# Substitutions in a minibinder against a DUF4178 domain

The target is a DUF4178 domain-containing protein from Streptosporangiaceae, possibly one domain of it: MVGKRLIQVRRAFYEFEGTVERDEGLIELSFSDGVSVRFDVGADGESLATREGPWVDPFAPPHSIENEEYIRTHGKYSAFDVSVEDPYREMIGREVSGVHSVIEQMGHKCSGIVIEFGDLRLLIEVVADGLYVSYSGA

The starting binder has 68 residues: MERYDDVVVRIFRNGTIRIFDKDGELLIVLNLRRFPVENVEPVVRYNPDTNTLFIIFDDGTKIYFRLR

A model of the two together, with the target as the first chain:
């Protein structure tokens, strides 16, 4: 993904009765060439899972009666365009200048990724069965 | 006459459940924190011919999806 220009960031966050839990959830990066990449918790709860393509909400309309009742009672994960929010807004329009894997001490699992946009760094990491995003830079 | 494929069901300590197909592709992520029945694996049936997923929880809650 080095050299690709970031144009959109979405997060999938848990939403229930209008309340959105914005600390844990997968992240999707979309680039100007039409490629999207998703990062999430792998099946082992420790590894980073990377997939191509946009996240598709399994609860997208139209809903069955059963799914409507489920959503009303339990909530669901929804996609949120966070491109205009910090820290992502400063990365929009920038090219990826570097990509680095985060490897656990045991050397067996990739638990995260660092994506560089010039002097800005986005850290995507699996911690305790959740996917978390942080940043550093100028 | 439903055909079902194997799925991987993972219940995570943070109160989420993830269901993956046999190839490791994520089918769905759900939050279980509002369920009365913790740590109980739901019945999951996945039909790859129609790309449909059916989930039955111990409290009788049912979810039916046509996936993309």
């Amino acid at each position: 993904m080095v050299g690709k220009r970031l144009i959109q960031v979405r997060r999938a966050f848990y939403e229930f009765e209008g309340t959105v839990e914005r600390d844990e959830g997968l992240i999707e990066l979309s680039f100007s060439d039409g490629v999207s990449v998703r990062f999430d918790v792998g099946a082992d709860g420790e590894s980073l899972a990377t997939r191509e393509g946009p996240w598709v909400d399994p609860f997208a309309p139209p809903h069955s009666i059963e799914n409507e009742e489920y959503i009303r009672t339990h909530g669901k994960y929804s996609a949120f365009d966070v491109s205009v929010e910090d820290p992502y807004r400063e990365m929009i329009g920038r090219e990826v200048s570097g990509v680095h894997s985060v490897i656990e001490q045991m050397g067996h699992k990739c638990s995260g990724i660092v994506i560089e946009f010039g002097d800005l760094r986005l850290l995507i990491e699996v911690v305790a069965d959740g996917l978390y995003v942080s940043y550093s830079g100028a | 006459m439903e055909r079902y494929d194997d799925v991987v069901v993972r219940i995570f300590r943070n109160g989420t459940i993830r269901i993956f197909d046999k190839d490791g592709e994520l089918l769905i992520v759900l939050n279980l924190r509002r369920f009365p029945v913790e740590n109980v694996e739901p019945v999951v049936r996945y039909n790859p011919d129609t790309n449909t997923l059916f989930i039955i929880f111990d409290d009788g809650t049912k979810i039916y999806f046509r996936l993309r």

The site includes an aromatic patch formed by target Phe59, Tyr70 and His74, with Pro58 and Asn67 nearby. It also offers charged side chains: target Glu21, Glu24, Asp40, Asp129, Arg38 and Arg51. The binder meets them with its strands and loops.

All structures and binding effects here are computed, not measured. Each round is compared with the working design, the best so far, beginning with the starting binder. Residues belong to the binder unless labelled as the target's.

## Round 1: p.Tyr64Arg

The p.Tyr64Arg substitution is predicted to impair binding and is dropped. Tyr64, on strand 6, hydrogen-bonds to target Asn67 through its backbone. Arginine has the same backbone atoms, so that contact does not explain why the variant cannot be confidently placed.

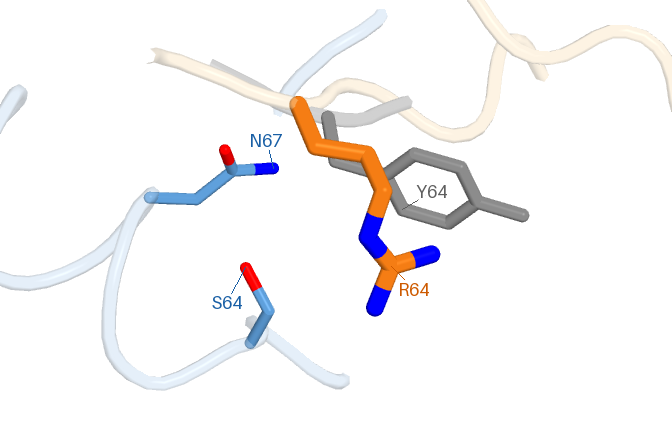
Overlaid on the earlier pose, p.Tyr64Arg appears with target Ser64 and Asn67 (old side chain gray, new orange, target residues blue). Dashes in these pictures mark polar contacts in a single prediction; the text goes by what most predictions agree on, which may be fewer bonds.

## Round 2: p.Thr16Ile, p.Gly24Thr and p.Glu25Pro

With p.Thr16Ile, p.Gly24Thr and p.Glu25Pro, predicted binding is much weaker, and no reliable pose emerges. In the retained design, Thr16 grazes target Tyr77, the Gly24 backbone hydrogen-bonds to target Arg51, and Glu25 forms salt bridges with target Arg38 and Arg51. Proline removes that charge and may distort the loop, though any of the three could be responsible.

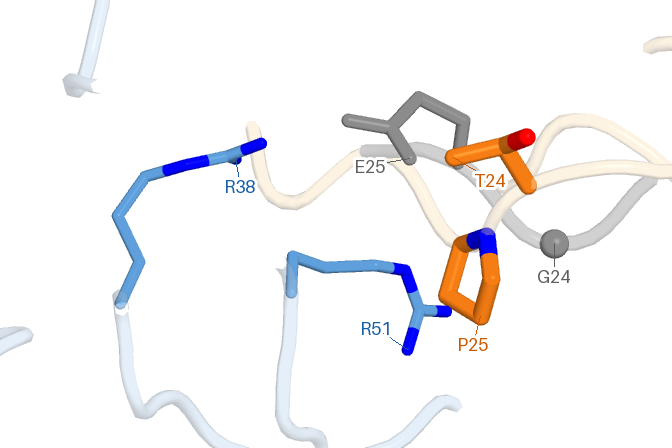
Target Arg38 and Arg51 accompany p.Glu25Pro and p.Gly24Thr, overlaid on the earlier pose.

## Round 3: p.Ile28Trp

The p.Ile28Trp variant is a poorer predicted binder and is set aside. Ile28, on strand 3, rests against target Pro58 and Phe59. Tryptophan may be too bulky here, although its placement is uncertain.

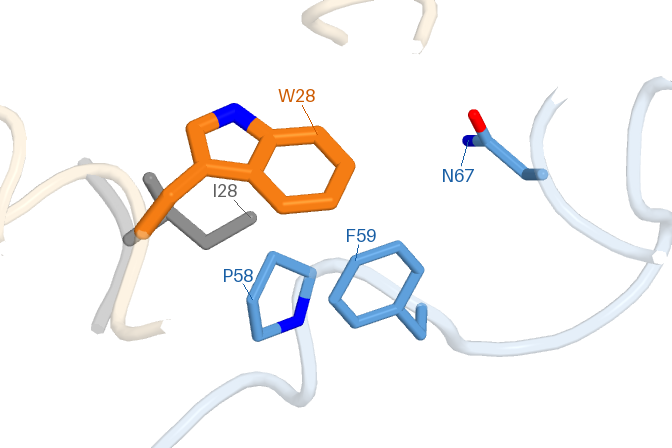
The p.Ile28Trp substitution is shown with target Pro58, Phe59 and Asn67.

## Round 4: p.Asn14Asp, p.Arg18Trp and p.Arg68Pro

Combining p.Asn14Asp, p.Arg18Trp and p.Arg68Pro is predicted to diminish binding sharply, so none is kept. Asn14 hydrogen-bonds to the backbone of target Asp129, Arg18 pairs with target Glu24 and Asp40, and Arg68 touches target Val56. The variant has no dependable pose, but removing a positive charge and adding a negative one plausibly suits this acidic surface badly.

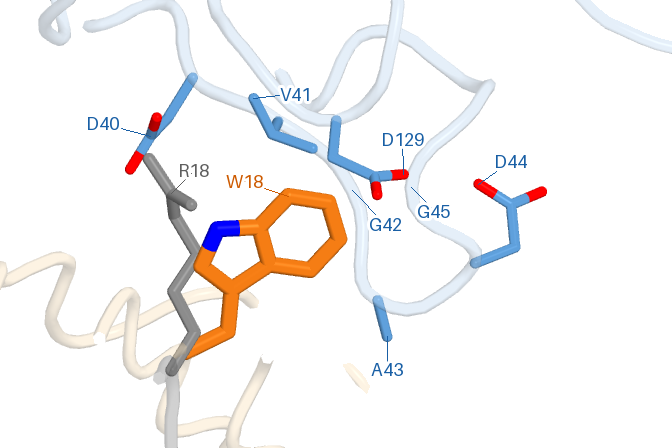
Overlaid on the earlier pose, p.Arg18Trp sits near target Asp40, Val41 and Asp129.

## Round 5: p.Leu30Arg

Predicted binding is far weaker with p.Leu30Arg, which is discarded. Leu30, on strand 3, lies against target Phe59 and Tyr70. Burying a charge between these rings is probably costly, and the model finds no convincing arrangement.

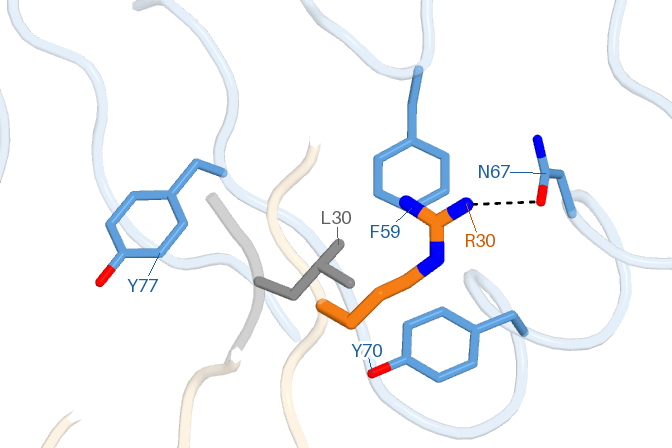
Target Phe59, Asn67, Tyr70 and Tyr77 surround p.Leu30Arg.

## Round 6: p.Arg33Lys

The p.Arg33Lys substitution is predicted to improve binding and enters the working design. Lysine preserves this loop position's salt bridge with target Glu21. Neighboring Arg34 gives up a hydrogen bond to target Tyr14 and gains contact with target His74. The smaller charged group may let the loop settle differently.

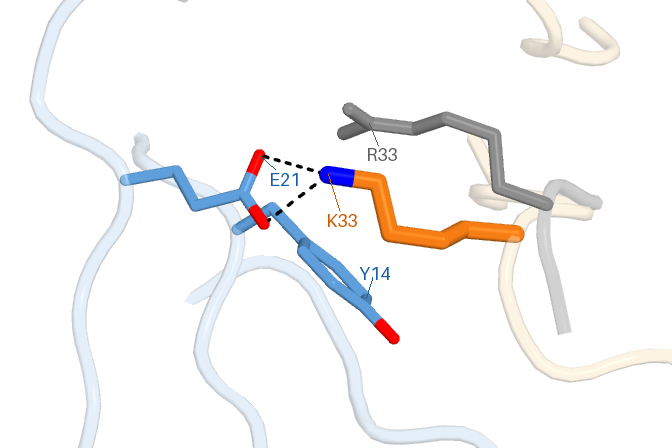
The p.Arg33Lys substitution appears with target Tyr14 and Glu21.

## Round 7: p.Ile63Ala

With p.Ile63Ala, predicted binding is weaker, and isoleucine stays. Ile63, on strand 6, packs against target Tyr70, whereas alanine only brushes target Glu66. Phe35 also loses target Tyr70, while Tyr64 picks up target Glu66. In this sequence context, shortening the side chain seems to loosen packing around the target's ring.

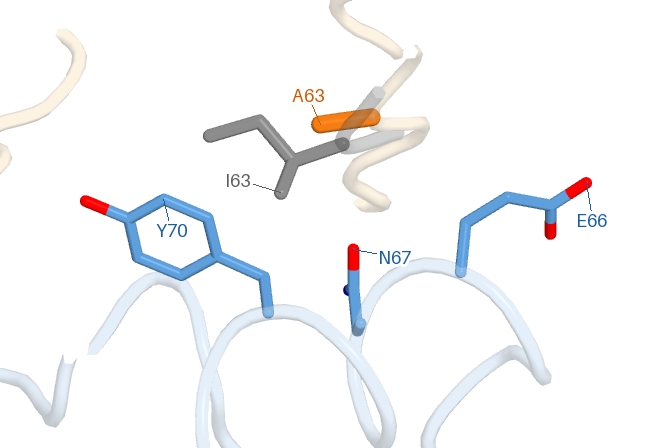
Target Glu66, Asn67 and Tyr70 are drawn around p.Ile63Ala.

## Round 8: p.Asn14Ser, p.Leu30Phe and p.Phe65Gln

Together, p.Asn14Ser, p.Leu30Phe and p.Phe65Gln make a poorer predicted binder and are dropped. Ser14 keeps the hydrogen bond to target Asp129 but not the packing, and Phe30 keeps leucine's partners. Gln65 still touches target Pro58 and Phe59, adding hydrogen bonds to target Asn67 and the target Pro58 backbone. These may not repay the loss of an aromatic ring, though the individual effects are inseparable.

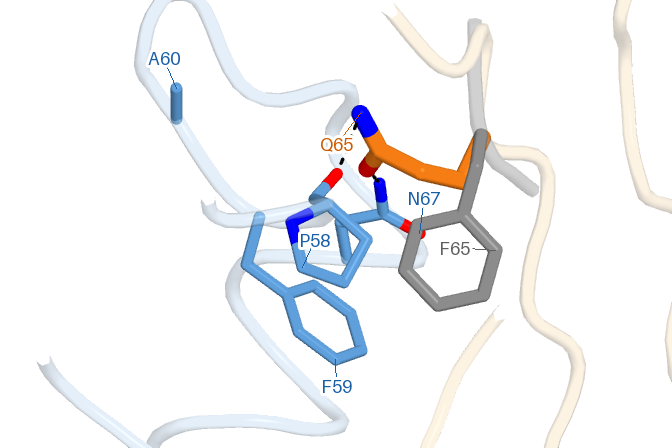
The p.Phe65Gln substitution is shown among target Pro58, Phe59, Ala60 and Asn67.

## Round 9: p.Gly15Leu, p.Leu26Gln and p.Val29Ile

The set p.Gly15Leu, p.Leu26Gln and p.Val29Ile is predicted to boost binding, and all three are carried forward. Position 15 has no stable target contact before or after. Gln26, like leucine, skims target Asp40, while Ile29 keeps valine's contact with target Tyr77. Some contacts elsewhere disappear, including Arg18's bridge to target Glu24, so the contacts do not account for the gain.

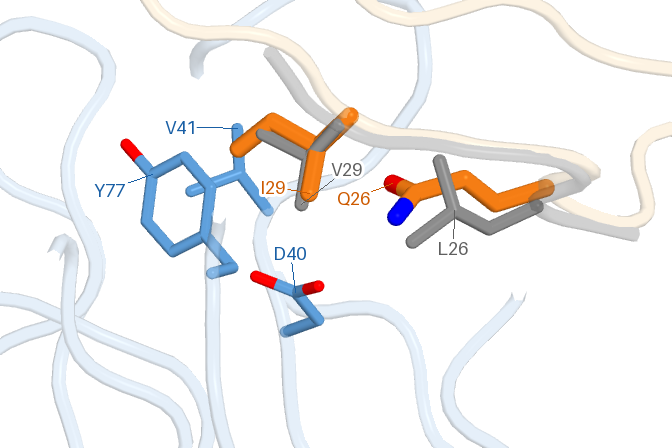
Target Asp40, Val41 and Tyr77 appear with p.Val29Ile and p.Leu26Gln.

## Round 10: p.Arg18His, p.Leu30Val and p.Phe65Ile

Predicted binding is much weaker with p.Arg18His, p.Leu30Val and p.Phe65Ile, and the working design stands. Mostly neutral histidine is a poor replacement for arginine beside target Asp40. Both other substitutions shrink side chains that cover target Phe59. Either effect could matter, but there is no trustworthy pose to inspect.

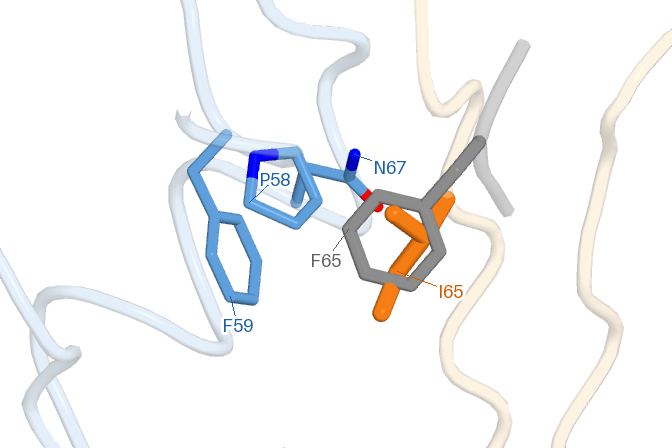
Overlaid on the earlier pose, p.Phe65Ile is shown with target Pro58, Phe59 and Asn67.

## Round 11: p.Asn14Ser, p.Ile63Val and p.Phe65Pro

Introducing p.Asn14Ser, p.Ile63Val and p.Phe65Pro is predicted to impair binding, so none stays. Ser14 loses the hydrogen bond to target Asp129. Val63 reaches target Phe59 as well as Tyr70, and Pro65 retains contact with target Pro58 and Phe59. The missing bond could contribute, as could proline's tendency to disrupt strands.

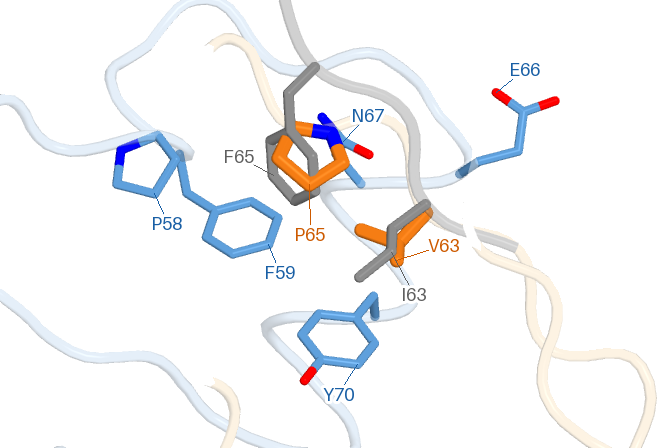
Target Pro58, Phe59, Asn67 and Tyr70 are drawn with p.Ile63Val and p.Phe65Pro.

## Round 12: p.Phe35Met

The p.Phe35Met variant is a poorer predicted binder and is not kept. From its loop, Phe35 touches both target Tyr70 and His74, while methionine holds only the latter. A flat ring appears to span this pair better than a flexible chain.

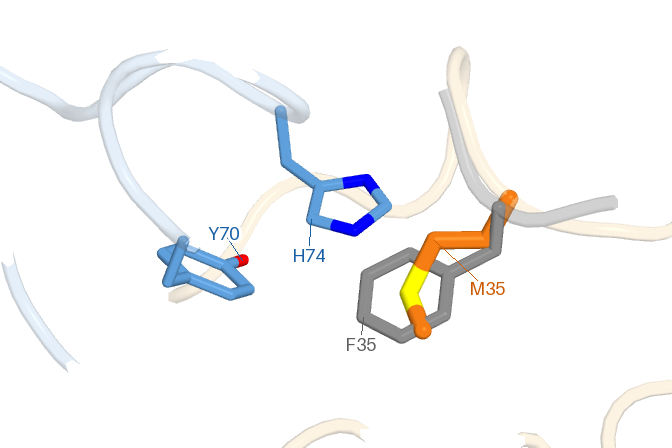
The p.Phe35Met substitution appears beside target Tyr70 and His74.

## Round 13: p.Thr16Ile

On its own, p.Thr16Ile is predicted to diminish binding greatly, and threonine remains. Both residues graze target Tyr77, and isoleucine also brushes target Glu24. Arg18 even regains its bridge to target Glu24, so the contacts leave the result unexplained. This substitution may also have contributed in round 2, which makes blaming that round's loop changes unsafe.

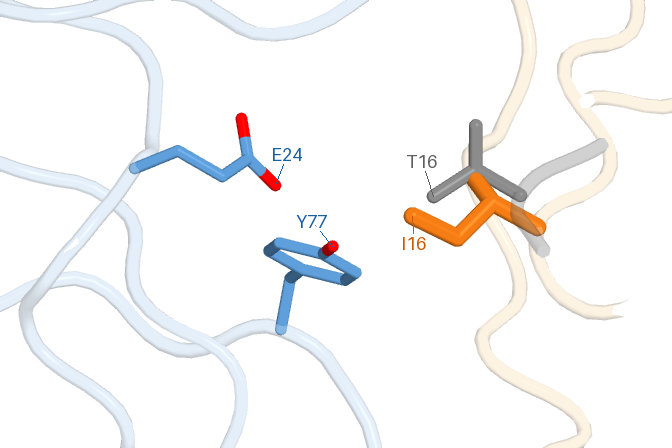
Target Glu24 and Tyr77 are shown with p.Thr16Ile.

## Round 14: p.Arg18Glu, p.Leu27Phe and p.Asn31Phe

With p.Arg18Glu, p.Leu27Phe and p.Asn31Phe, predicted binding is far weaker, and the set is discarded. Glutamate could repel target Asp40, which arginine attracts. The phenylalanines add bulk where Leu27 skims target Pro58 and Asn31 meets target Tyr14. The complex cannot be modelled with confidence, and no single cause is established.

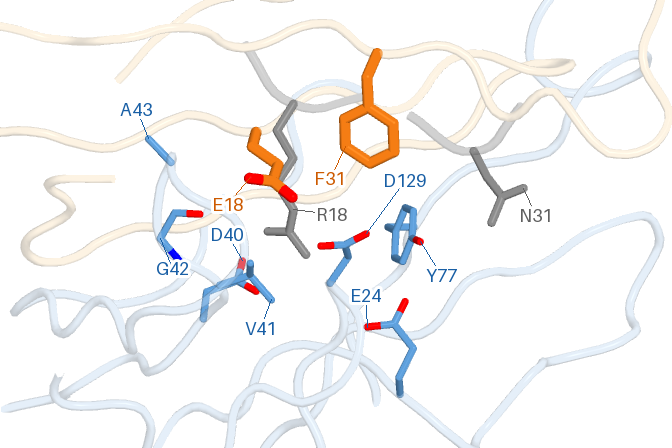
Overlaid on the earlier pose, p.Arg18Glu and p.Asn31Phe appear with target Glu24, Asp40, Tyr77 and Asp129.

## Round 15: p.Ile63Phe

The p.Ile63Phe substitution is predicted to impair binding and is dropped. The ring keeps target Tyr70 and adds target His74, but strand 6 rearranges its contacts. Some are new, yet Thr61 loses target Tyr70, Tyr64 its bond to target Asn67, and Phe65 its contact with target Pro58. The extra bulk may displace the strand.

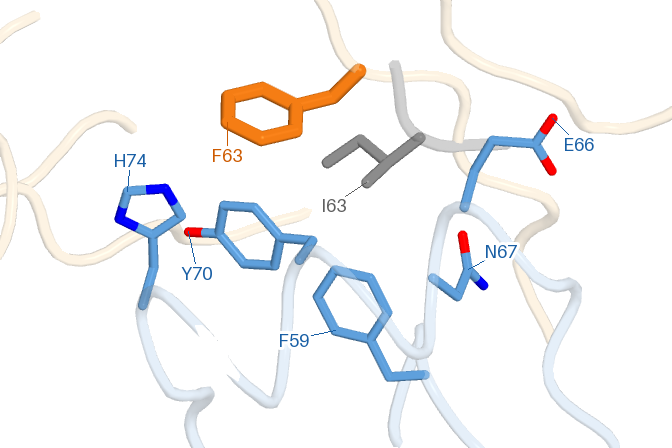
Target Phe59, Asn67, Tyr70 and His74 surround p.Ile63Phe.

## Round 16: p.Phe12Thr, p.Leu30Tyr and p.Lys33Tyr

Combining p.Phe12Thr, p.Leu30Tyr and p.Lys33Tyr gives a much poorer predicted binder, with no credible pose, so the working design is unchanged. Threonine offers less surface than Phe12 to target Gly45 and Asp129. Tyr30 brings a hydroxyl to the aromatic patch, and Tyr33 cannot form a salt bridge with target Glu21. Each is a plausible cost.

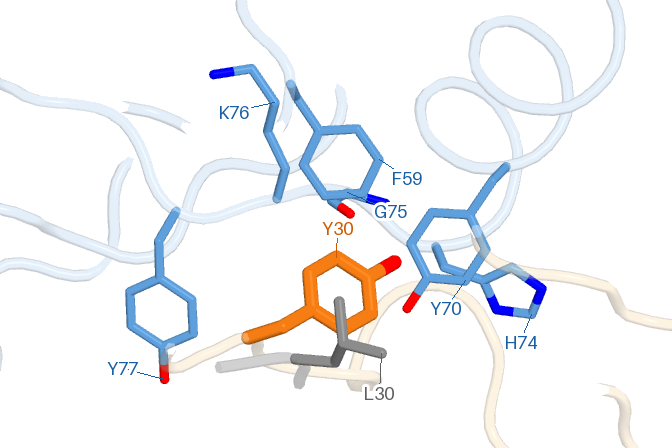
Overlaid on the earlier pose, p.Leu30Tyr is shown with target Phe59, Tyr70, His74 and Tyr77.

## Round 17: p.Ile17Leu, p.Ile28Val and p.Ile63Ala

With p.Ile17Leu, p.Ile28Val and p.Ile63Ala, predicted binding is stronger, and all three join the working design. Position 17 makes no lasting target contact, and Val28 touches target Pro58 more lightly than isoleucine. Ala63 now packs against target Phe59 and Tyr70, while Arg34 gains a hydrogen bond to target Tyr14 and a salt bridge with target Glu21. Given round 7, alanine's fit seems to depend on the surrounding sequence.

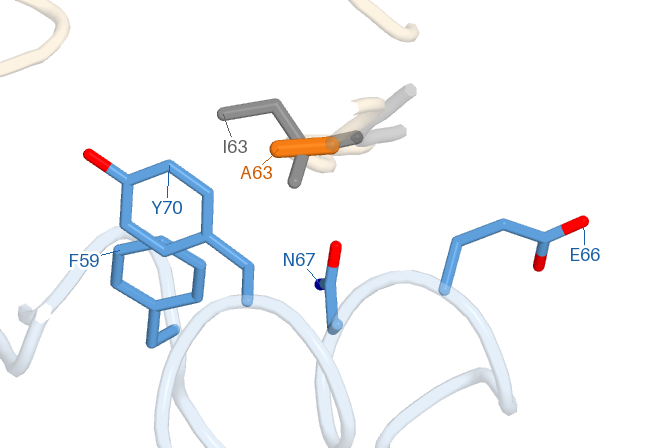
The p.Ile63Ala substitution appears with target Phe59, Glu66, Asn67 and Tyr70.

## Round 18: p.Arg18Met, p.Lys33Ile and p.Arg34His

The set p.Arg18Met, p.Lys33Ile and p.Arg34His is predicted to diminish binding severely and is not adopted. Met18 loses the salt bridges to target Glu24 and Asp40. Ile33 and His34 still touch target Tyr14 and Phe16, respectively, but neither pairs with target Glu21. Losing these charge pairs together probably outweighs Asn31's new hydrogen bond to target Tyr77.

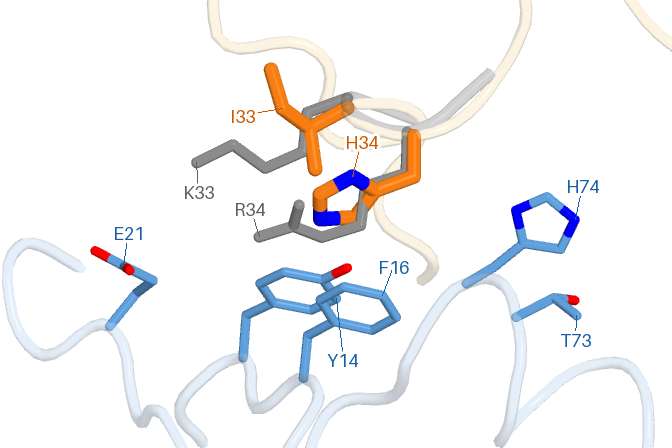
Target Tyr14, Phe16, Glu21 and His74 are drawn with p.Arg34His and p.Lys33Ile.

## The final design

The best design comes from round 17 and carries p.Gly15Leu, p.Ile17Leu, p.Leu26Gln, p.Ile28Val, p.Val29Ile, p.Arg33Lys and p.Ile63Ala. Its interface is confidently modelled, and predicted binding is much stronger than at the start.

Its sequence is: MERYDDVVVRIFRNLTLRIFDKDGEQLVILNLKRFPVENVEPVVRYNPDTNTLFIIFDDGTKAYFRLR

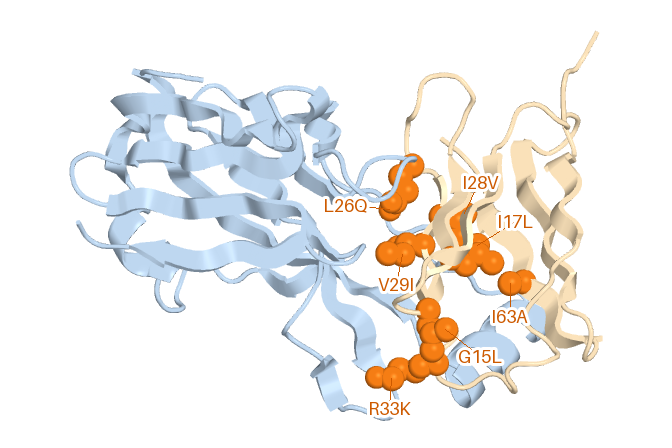
The final complex shows the target in pale blue, the binder in pale orange and the changed side chains as orange spheres.

## What this target wants

The predictions favor closely fitted hydrophobic side chains on the aromatic patch: Leu30 against target Phe59 and Tyr70, Phe35 across target Tyr70 and His74, and Phe65 over target Pro58 and Phe59. Positions 28 and 63 can be as small as valine and alanine in the right context.

They also favor complementary charges: Arg18 facing target Glu24 and Asp40, Lys33 and Arg34 facing target Glu21, and Glu25 facing target Arg38 and Arg51. Phe12 and Asn14 hold target Asp129. Apart from position 33, support for these choices comes from modelled contacts and combined substitutions.

The clearest things to avoid, according to single-substitution predictions, are arginine at 30 or 64, isoleucine at 16, methionine at 35 and bulky aromatics at 28 or 63.